# Designing a minibinder for a Chitinilyticum DUF1828 protein

The target is a DUF1828 domain-containing protein from Chitinilyticum.

Target sequence: MHNDIELIFSPLQQKYTENDQTVEVCIYRLPDSGWTLEVVDQYNNSTIFDGEFESDQDAFDLFLSEIREQGIESFIGLAPGVVVH

Starting binder: QISPAAKEAISKLKSALDLLIAILNGEADDMSEEEKEEAYKYIEEVMQSVMKVIGEFSEEEKEEVKKYRHLLIVLLLQNVNLGYGFNVRRAR

This is the structural model for those sequences.
């Protein structure tokens, strides 16, 4: 029964702000799985990293690495109501 | 108190989770592989439709919605490739 499934959240989960842009860094897992890293921008666009992390710190370190290499702007998608053709 | 819009979102996510769990547990043997693929796309569409309106919810409502959404994401990632409505990066 799905009501018995317990989702585990990392204490590293947080809102992260750079250059006046804020994303929500979500780090979570099932008891039998590794950690999942998801980054949600201010417009509720979601970036999910394919694969599992052995530790929550590994997930957060990858997030910081992505910020360093690509900038926070790389996570920011289209504003609500913008049409993509 | 949970608004009607949040109740509807939570109900859709719960129904999507029930469907996904049934497929993964082998309880949907009557479904073809094509029907299973359509179910996965539907589940992704439900999640994306909820995210379009989540900004209108209270923090308490958001947390409840996110709980179900996170469960769906983890289960889908373990069993299928996400592609519809998500930006997916390789973790490496």
């Amino acid at each position: 029964m799905h009501n018995d499934i317990e989702l585990i959240f990392s204490p590293l989960q947080q809102k992260y702000t750079e250059n006046d842009q804020t994303v929500e860094v979500c780090i979570y897992r099932l008891p039998d799985s590794g950690w999942t890293l998801e980054v949600v921008d201010q417009y509720n666009n979601s970036t999910i990293f394919d694969g599992e992390f052995e530790s929550d710190q590994d997930a957060f370190d990858l997030f910081l690495s992505e910020i360093r290499e690509q900038g926070i702007e790389s996570f920011i998608g289209l504003a609500p109501g913008v049409v993509v053709h | 108190q949970i608004s009607p819009a949040a109740k509807e979102a939570i109900s859709k996510l719960k129904s999507a989770l029930d469907l996904l769990i049934a497929i993964l547990n082998g309880e949907a043997d009557d479904m073809s592989e094509e029907e299973k693929e359509e179910a996965y796309k539907y589940i992704e569409e439900v999640m994306q439709s909820v995210m379009k309106v989540i900004g209108e919810f209270s923090e308490e409502e958001k947390e409840e919605v996110k709980k179900y959404r996170h469960l769906l994401i983890v289960l889908l990632l373990q069993n299928v490739n996400l592609g519809y409505g998500f930006n997916v990066r390789r973790a490496r």

Every structure and binding outcome here is computed, and none is measured.

## Round 1: Leu77Ile, Leu82Gly, Arg89Ile, Ala91Leu

Against the starting design, these mutations likely lose on binding by a wide margin. The variant cannot be placed reliably. Originally, binder Leu77 and Leu82 cover target Ile48, while Arg89 and Ala91 make backbone hydrogen bonds along the target's Ile48–Asp50 stretch. Isoleucine cannot reproduce Arg89's salt bridge to target Glu66, a plausible cost, though any of the mutations could contribute.

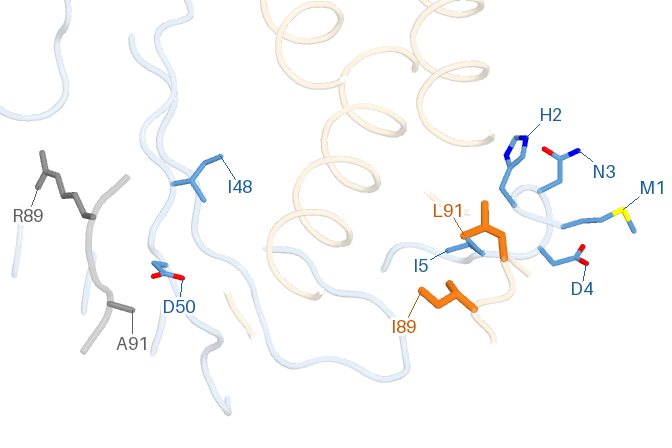
Arg89Ile and Ala91Leu laid onto the earlier pose, with old side chains gray, new ones orange and target residues, including Ile5, Ile48 and Asp50, blue. The close-ups each come from a single predicted structure, whose polar contacts are dashed; the description keeps to bonds found in a majority of the models.

## Round 2: Val74Asn, Arg90Gln

The takeaway for this pair is that predicted binding deteriorates sharply. Again, no dependable pose emerges. Binder Val74, on helix 3, rests against target Tyr28 and Leu30, whereas loop residue Arg90 only grazes the target. Putting a polar amide on that hydrophobic patch seems the likelier problem.

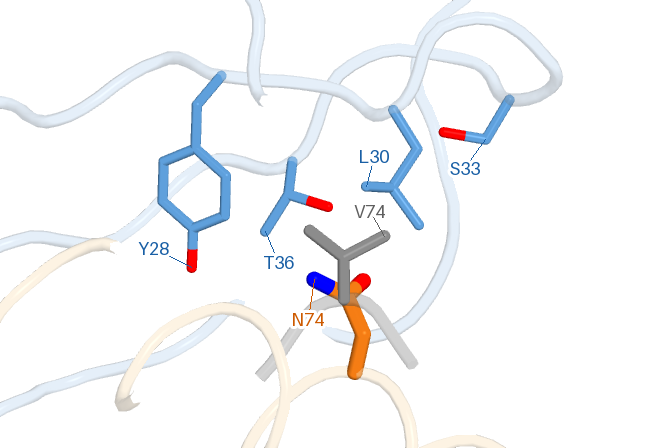
Val74Asn with target Tyr28, Leu30, Ser33 and Thr36.

## Round 3: Gly55Thr, Leu71Phe

In a word, the prediction for this pair is neutral. On helix 3, Phe71 keeps target Ile5 and trades Leu7 for Leu30, exchanging one hydrophobic partner for another. Position 55, on helix 2, skims target Asn44 either way. The starting design remains the incumbent.

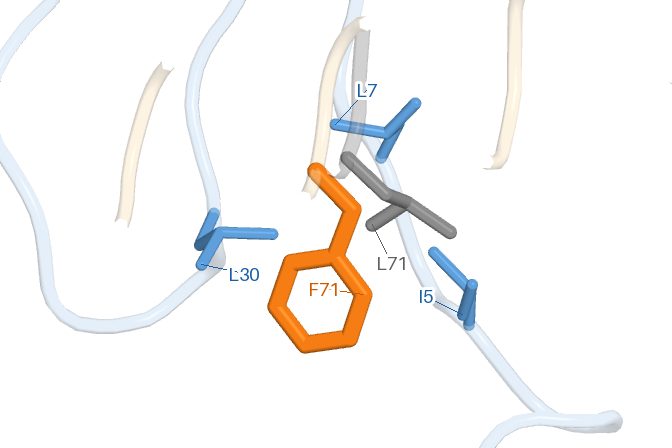
Leu71Phe with target Ile5, Leu7 and Leu30.

## Round 4: Asp30Phe, Lys66Gln

Against the incumbent, these mutations likely win on binding, and both carry forward. The contacts do not explain why. Binder loop position 30 has no stable partner before or after, and Gln66 on helix 3 gives up lysine's salt bridge to target Glu24. That bridge appears dispensable.

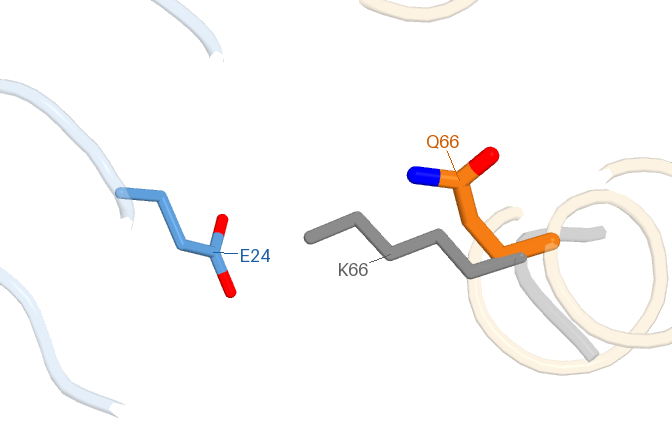
Lys66Gln with target Glu24.

## Round 5: His70Ile, Gln78Asn

The takeaway for these helix 3 mutations is that predicted binding holds steady. Ile70 keeps histidine's contacts with target Leu7 and Tyr28 and adds Phe9, while Asn78 preserves the hydrogen bond to target Glu52. The extra hydrophobic contact brings no evident benefit, and the incumbent stays.

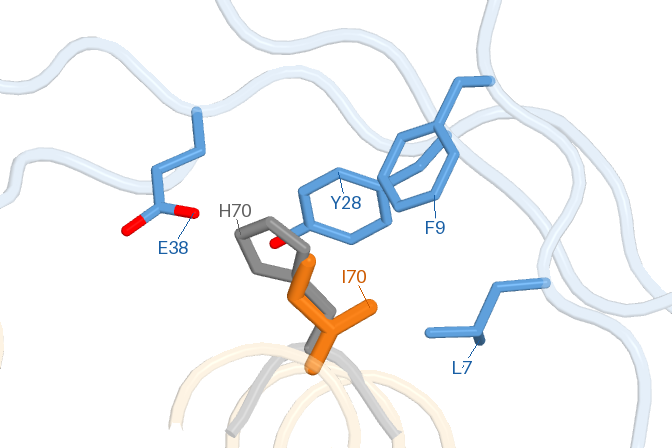
His70Ile with target Leu7, Phe9, Tyr28 and Glu38.

## Round 6: Arg69Tyr, Arg89Met

Summed up briefly, the prediction for this pair is much worse. Tyr69, on helix 3, loses the salt bridge to target Glu38. Met89, in the C-terminal loop, keeps the backbone hydrogen bonds but loses target Glu66, Ser74 and Phe75. Removing positive charge opposite these glutamates is probably costly.

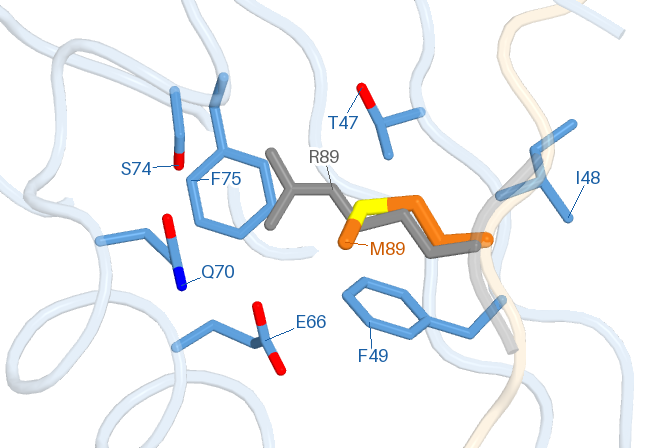
Arg89Met with target Thr47, Phe49, Glu66, Ser74 and Phe75.

## Round 7: Asp18His, Val74Thr, Phe86Met, Val88Ala

Against the incumbent, this set likely loses on binding. Thr74 keeps target Leu30 but drops Tyr28. In the loop, Met86 keeps target Ile48 but drops Ser46, and the smaller Ala88 no longer rests on target Asp50. Binder position 18 has no lasting contact either way. Thinner packing in several places may add up.

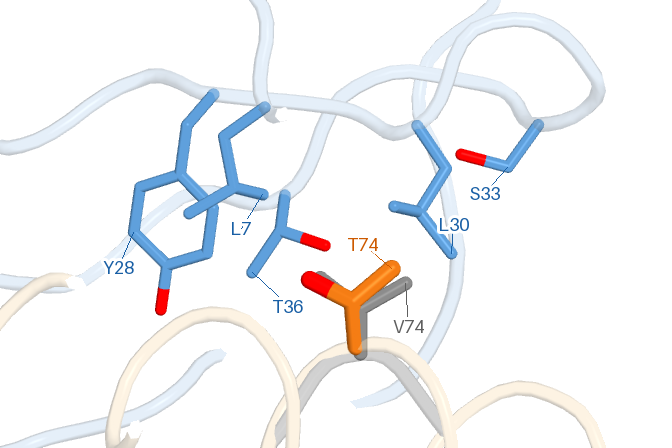
Val74Thr with target Leu7, Tyr28, Leu30 and Thr36.

## Round 8: Met51Tyr, Tyr68Gly

The takeaway here is that predicted binding deteriorates greatly. Tyr51, on helix 2, touches target Asn44 as methionine does, while Gly68 gives up tyrosine's contact with target His2. That seems too small a change to explain the result. Glycine may destabilize helix 3, or the new ring may crowd the binder's fold.

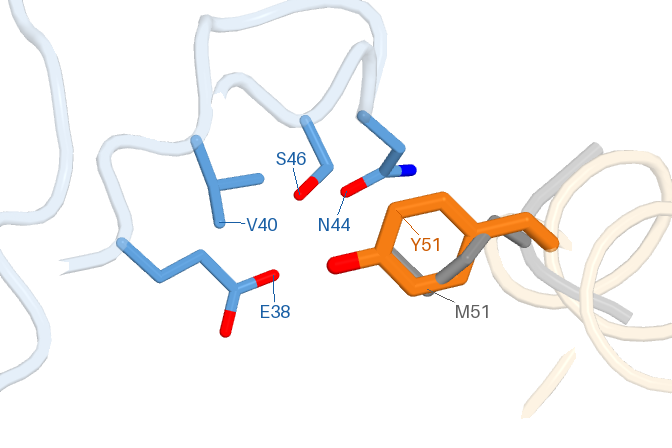
Met51Tyr with target Glu38, Val40, Asn44 and Ser46.

## Round 9: Arg69Leu, Arg89Gly

Put briefly, this pair is predicted to be far worse. No trustworthy pose is found. Neither replacement can make the incumbent's salt bridges to target Glu38 and Glu66, and glycine may also loosen the loop that pairs with the target's strand.

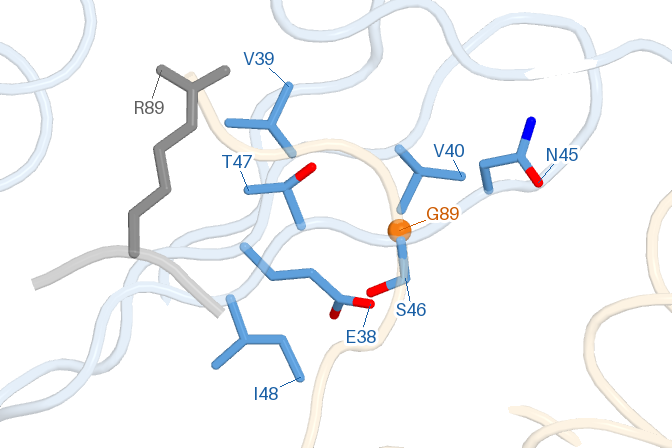
Arg89Gly laid onto the earlier pose, with target Glu38, Ser46, Thr47 and Ile48.

## Round 10: His70Arg, Val74Ile

Against the incumbent, this pair likely wins on binding and carries forward. Arg70 keeps target Tyr28, trades Leu7 for Cys26 and joins binder Arg69 in pairing with target Glu38. The larger Ile74 keeps target Tyr28 and Leu30 and also reaches Arg29. Complementary charge and fuller hydrophobic packing could both help.

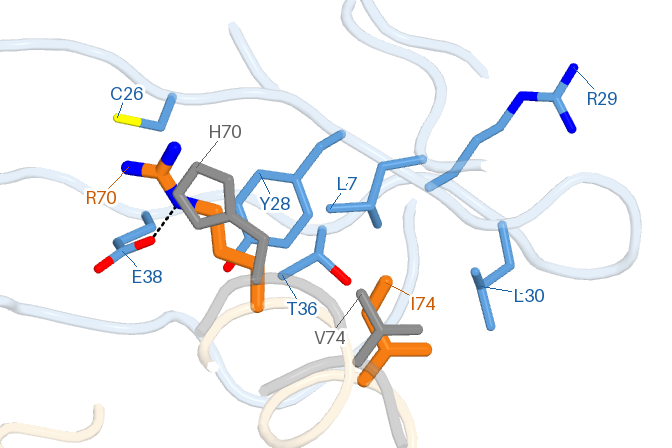
His70Arg and Val74Ile with target Cys26, Tyr28, Arg29, Leu30 and Glu38.

## Round 11: Lys14Ala, Tyr68Phe, Arg70Glu, Leu82Met

The takeaway for this set is a steep fall in predicted binding. The binder shifts, and Glu70 touches target Phe9 instead of Cys26, Tyr28 and Glu38. Binder positions 14, 68 and 82 lose target His2, Ile5 and Ile48, respectively. Repulsion between the new glutamate and target Glu38 is a plausible contributor.

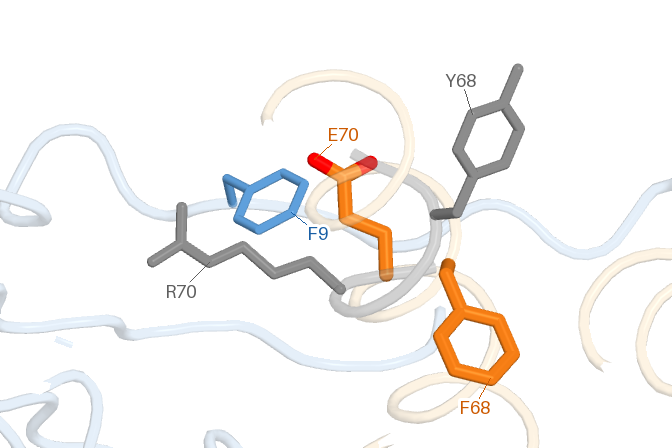
Arg70Glu and Tyr68Phe with target Phe9, the old binder laid onto the new pose.

## Round 12: Arg69Gln, Arg89Tyr

In a word, the prediction for this pair is worse. Gln69 loses target Glu38 and Ser46. Tyr89 keeps the backbone pairing and hydrogen-bonds to target Glu66, but loses the salt bridge and the contacts with target Ser74 and Phe75. That substitute bond may be why the decline is milder than in rounds 6 and 9.

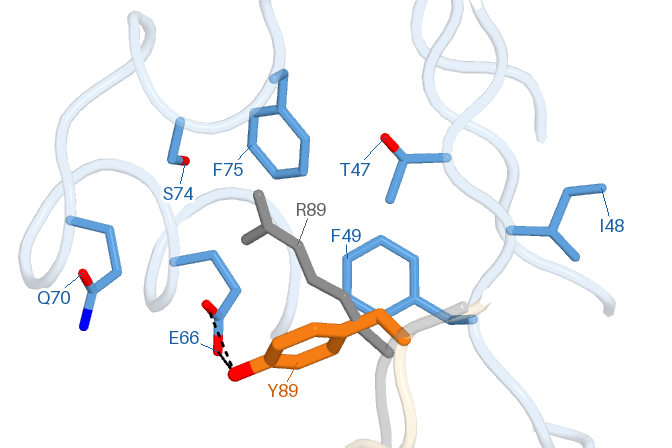
Arg89Tyr with target Thr47, Phe49, Glu66, Ser74 and Phe75.

## Round 13: Leu77Ile, Asn87Gln

Against the incumbent, these mutations likely win on binding, and both are kept. Leu77 on helix 3 makes only glancing contacts by now, whereas Ile77 settles against target Thr36 and Gly51. In the loop, the longer Gln87 adds a hydrogen bond to target Thr47 while keeping its backbone bond to target Ile48. Either could account for the gain.

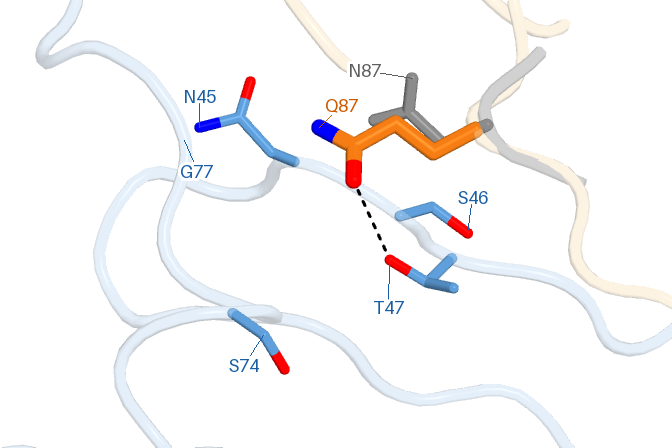
Asn87Gln with target Ser46, Thr47 and Ser74.

## Round 14: Arg70Phe, Ile74Glu, Ile77Ala

The takeaway for this set is that predicted binding deteriorates badly. Phe70 gains target Leu7 and Phe9 but forfeits the Glu38 salt bridge. Glu74 hydrogen-bonds to target Thr36, yet puts a charge against Tyr28 and Leu30, where shedding water is probably expensive. Ala77 no longer reaches target Thr36 or Gly51.

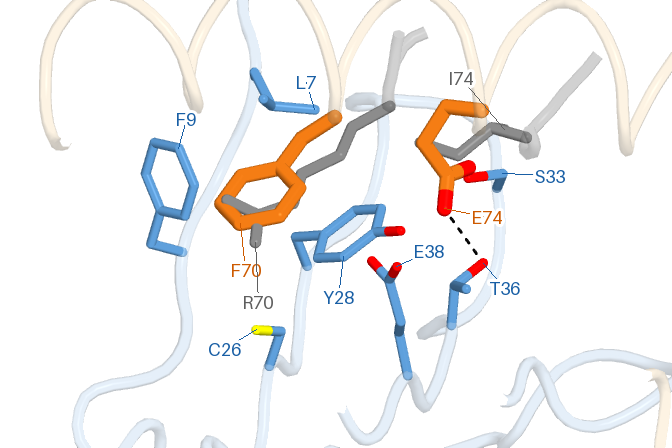
Arg70Phe and Ile74Glu with target Leu7, Phe9, Tyr28, Thr36 and Glu38.

## Round 15: Ile54Leu, Arg90Pro

The one-word prediction for this pair is neutral. Leu54 on helix 2 meets target Asn44 just as isoleucine does. Pro90, like arginine, only brushes target Phe49 and Asp50, which suggests its side chain matters little. The incumbent is unchanged.

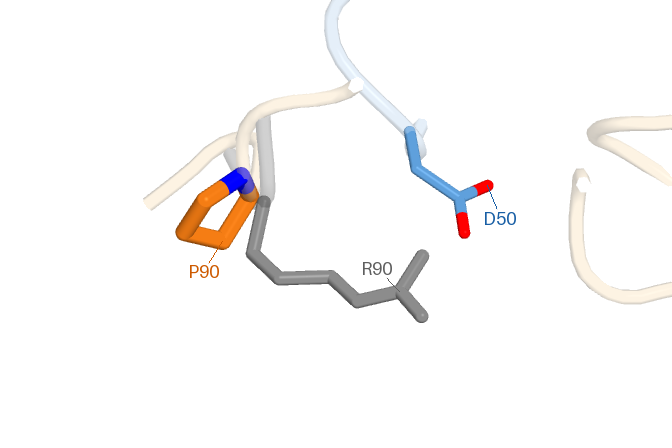
Arg90Pro with target Asp50.

## Round 16: Asp18Asn, Leu82Phe, Arg92Gln

Against the incumbent, this set likely ties on binding and is not kept. Phe82 covers target Ile48 as leucine does. Asn18 on helix 1 loses a hydrogen bond to target His2, and Gln92 loses faint contacts around target Glu66. These peripheral interactions seem to count for little.

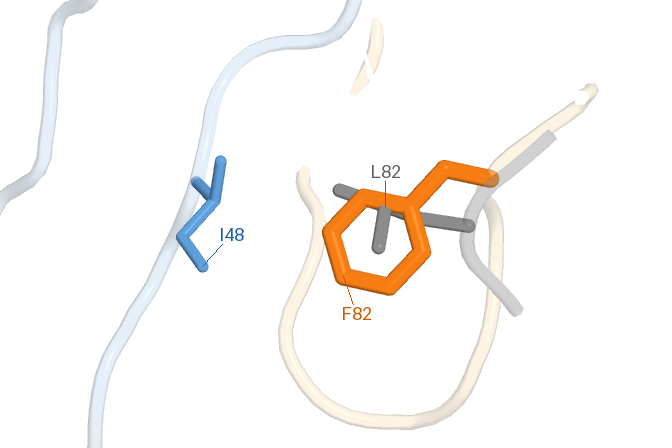
Leu82Phe with target Ile48.

## Round 17: Lys7Arg, Leu71Ile, Gln87Asn

The takeaway for this set is that predicted binding improves, making it the incumbent. Binder position 7 stays clear of the target, Ile71 keeps target Ile5 but drops Leu30, and restoring Asn87 removes the hydrogen bond to target Thr47. Binder Asp18 and Ile21 gain packing against target His2, but other contacts disappear, so the reason is unclear. The Thr47 bond appears optional.

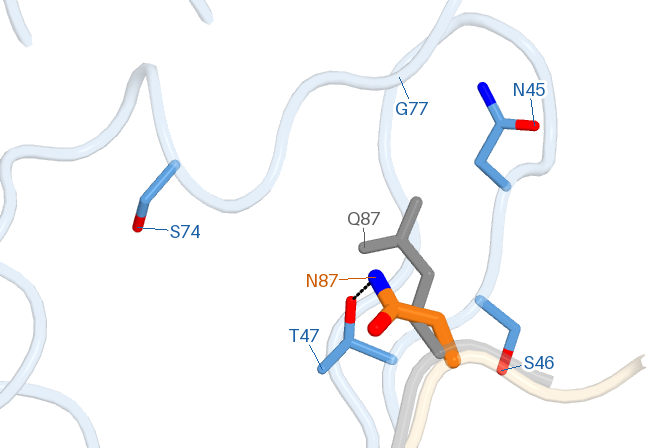
Gln87Asn with target Ser46, Thr47 and Ser74.

## Round 18: Lys67Ile, Ile73Phe, Ile74Asn, Leu75Thr

In short, the prediction for these helix 3 mutations is much worse. Ile67 largely withdraws from target Leu7, Phe73 still meets target Ile48, and position 75 stays marginal. Asn74 loses target Arg29 and hydrogen-bonds to Thr36. As in rounds 2, 7 and 14, a polar group facing target Tyr28 and Leu30 is a suspect, though it is never tested alone.

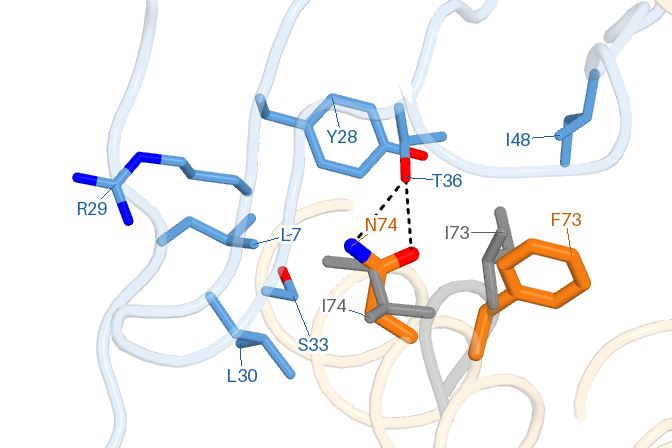
Ile73Phe and Ile74Asn with target Tyr28, Arg29, Leu30, Thr36 and Ile48.

## Round 19: Lys67Tyr, Gln78Met, Arg90Ser, Ala91Ile

Against the incumbent, this set likely wins on binding and is kept. Tyr67 retains target Leu7, lies against Ile5 and hydrogen-bonds to its backbone. Ile91 gives up a backbone bond to target Asp50 but spreads across target Asp50 through Phe53 and reaches Leu62. Met78 trades a hydrogen bond to target Glu52 for contact with Ser33, and Ser90 remains peripheral. Broader packing from positions 67 and 91 is a reasonable explanation.

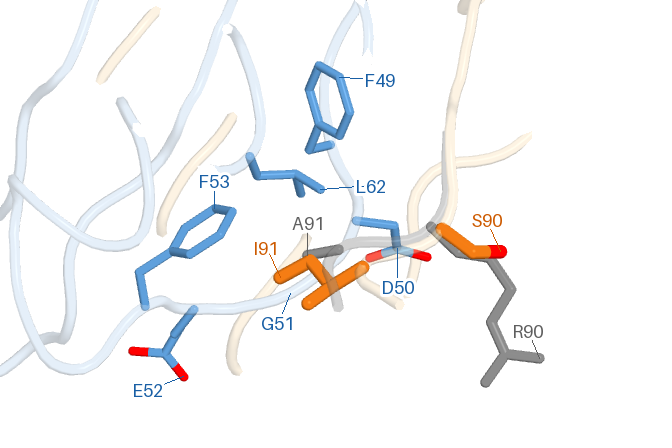
Arg90Ser and Ala91Ile with target Phe49, Asp50, Gly51, Glu52, Phe53 and Leu62.

## The final design

The round 19 design is the best overall, with a confidently modelled interface and far better predicted binding than the start. It carries Lys7Arg, Asp30Phe, Lys66Gln, Lys67Tyr, His70Arg, Leu71Ile, Val74Ile, Leu77Ile, Gln78Met, Arg90Ser and Ala91Ile.

Final binder: QISPAAREAISKLKSALDLLIAILNGEADFMSEEEKEEAYKYIEEVMQSVMKVIGEFSEEEKEEVQYYRRILIILLIMNVNLGYGFNVRSIR

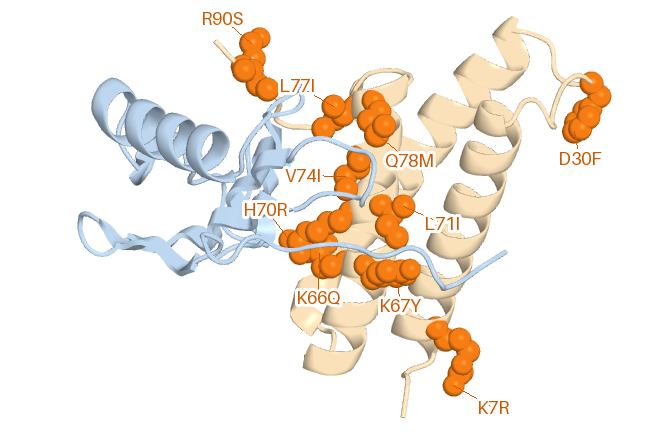
The final complex, with the target pale blue, the binder pale orange and side chains that differ from the start as orange spheres.

## What this target wants from a binder

The predictions favor an interface carried by helix 3 and the C-terminal loop, though mutations always come in groups, so individual credit is inferred. On the helix, they favor arginines at 69 and 70 facing target Glu38, isoleucine at 74 against target Tyr28 and Leu30, and isoleucine at 77 by target Gly51. Tyr67 and a hydrophobic residue at 71 suit the patch around target Ile5, while hydrophobic side chains at 73, 82 and 86 cover target Ile48.

In the loop, the predictions favor backbone pairing from positions 87 and 89 to target Ile48 and Asp50, with Arg89 reaching target Glu66 and Ser74, and Ile91 lying by target Phe53 and Leu62. Binder positions 18 and 90 look tolerant.

The changes to avoid, by these predictions, are removing the arginines at 69 and 89, placing an acid at 70 and making 74 polar, even when that adds a hydrogen bond. Glycine at 68 and alanine at 77 also warrant caution.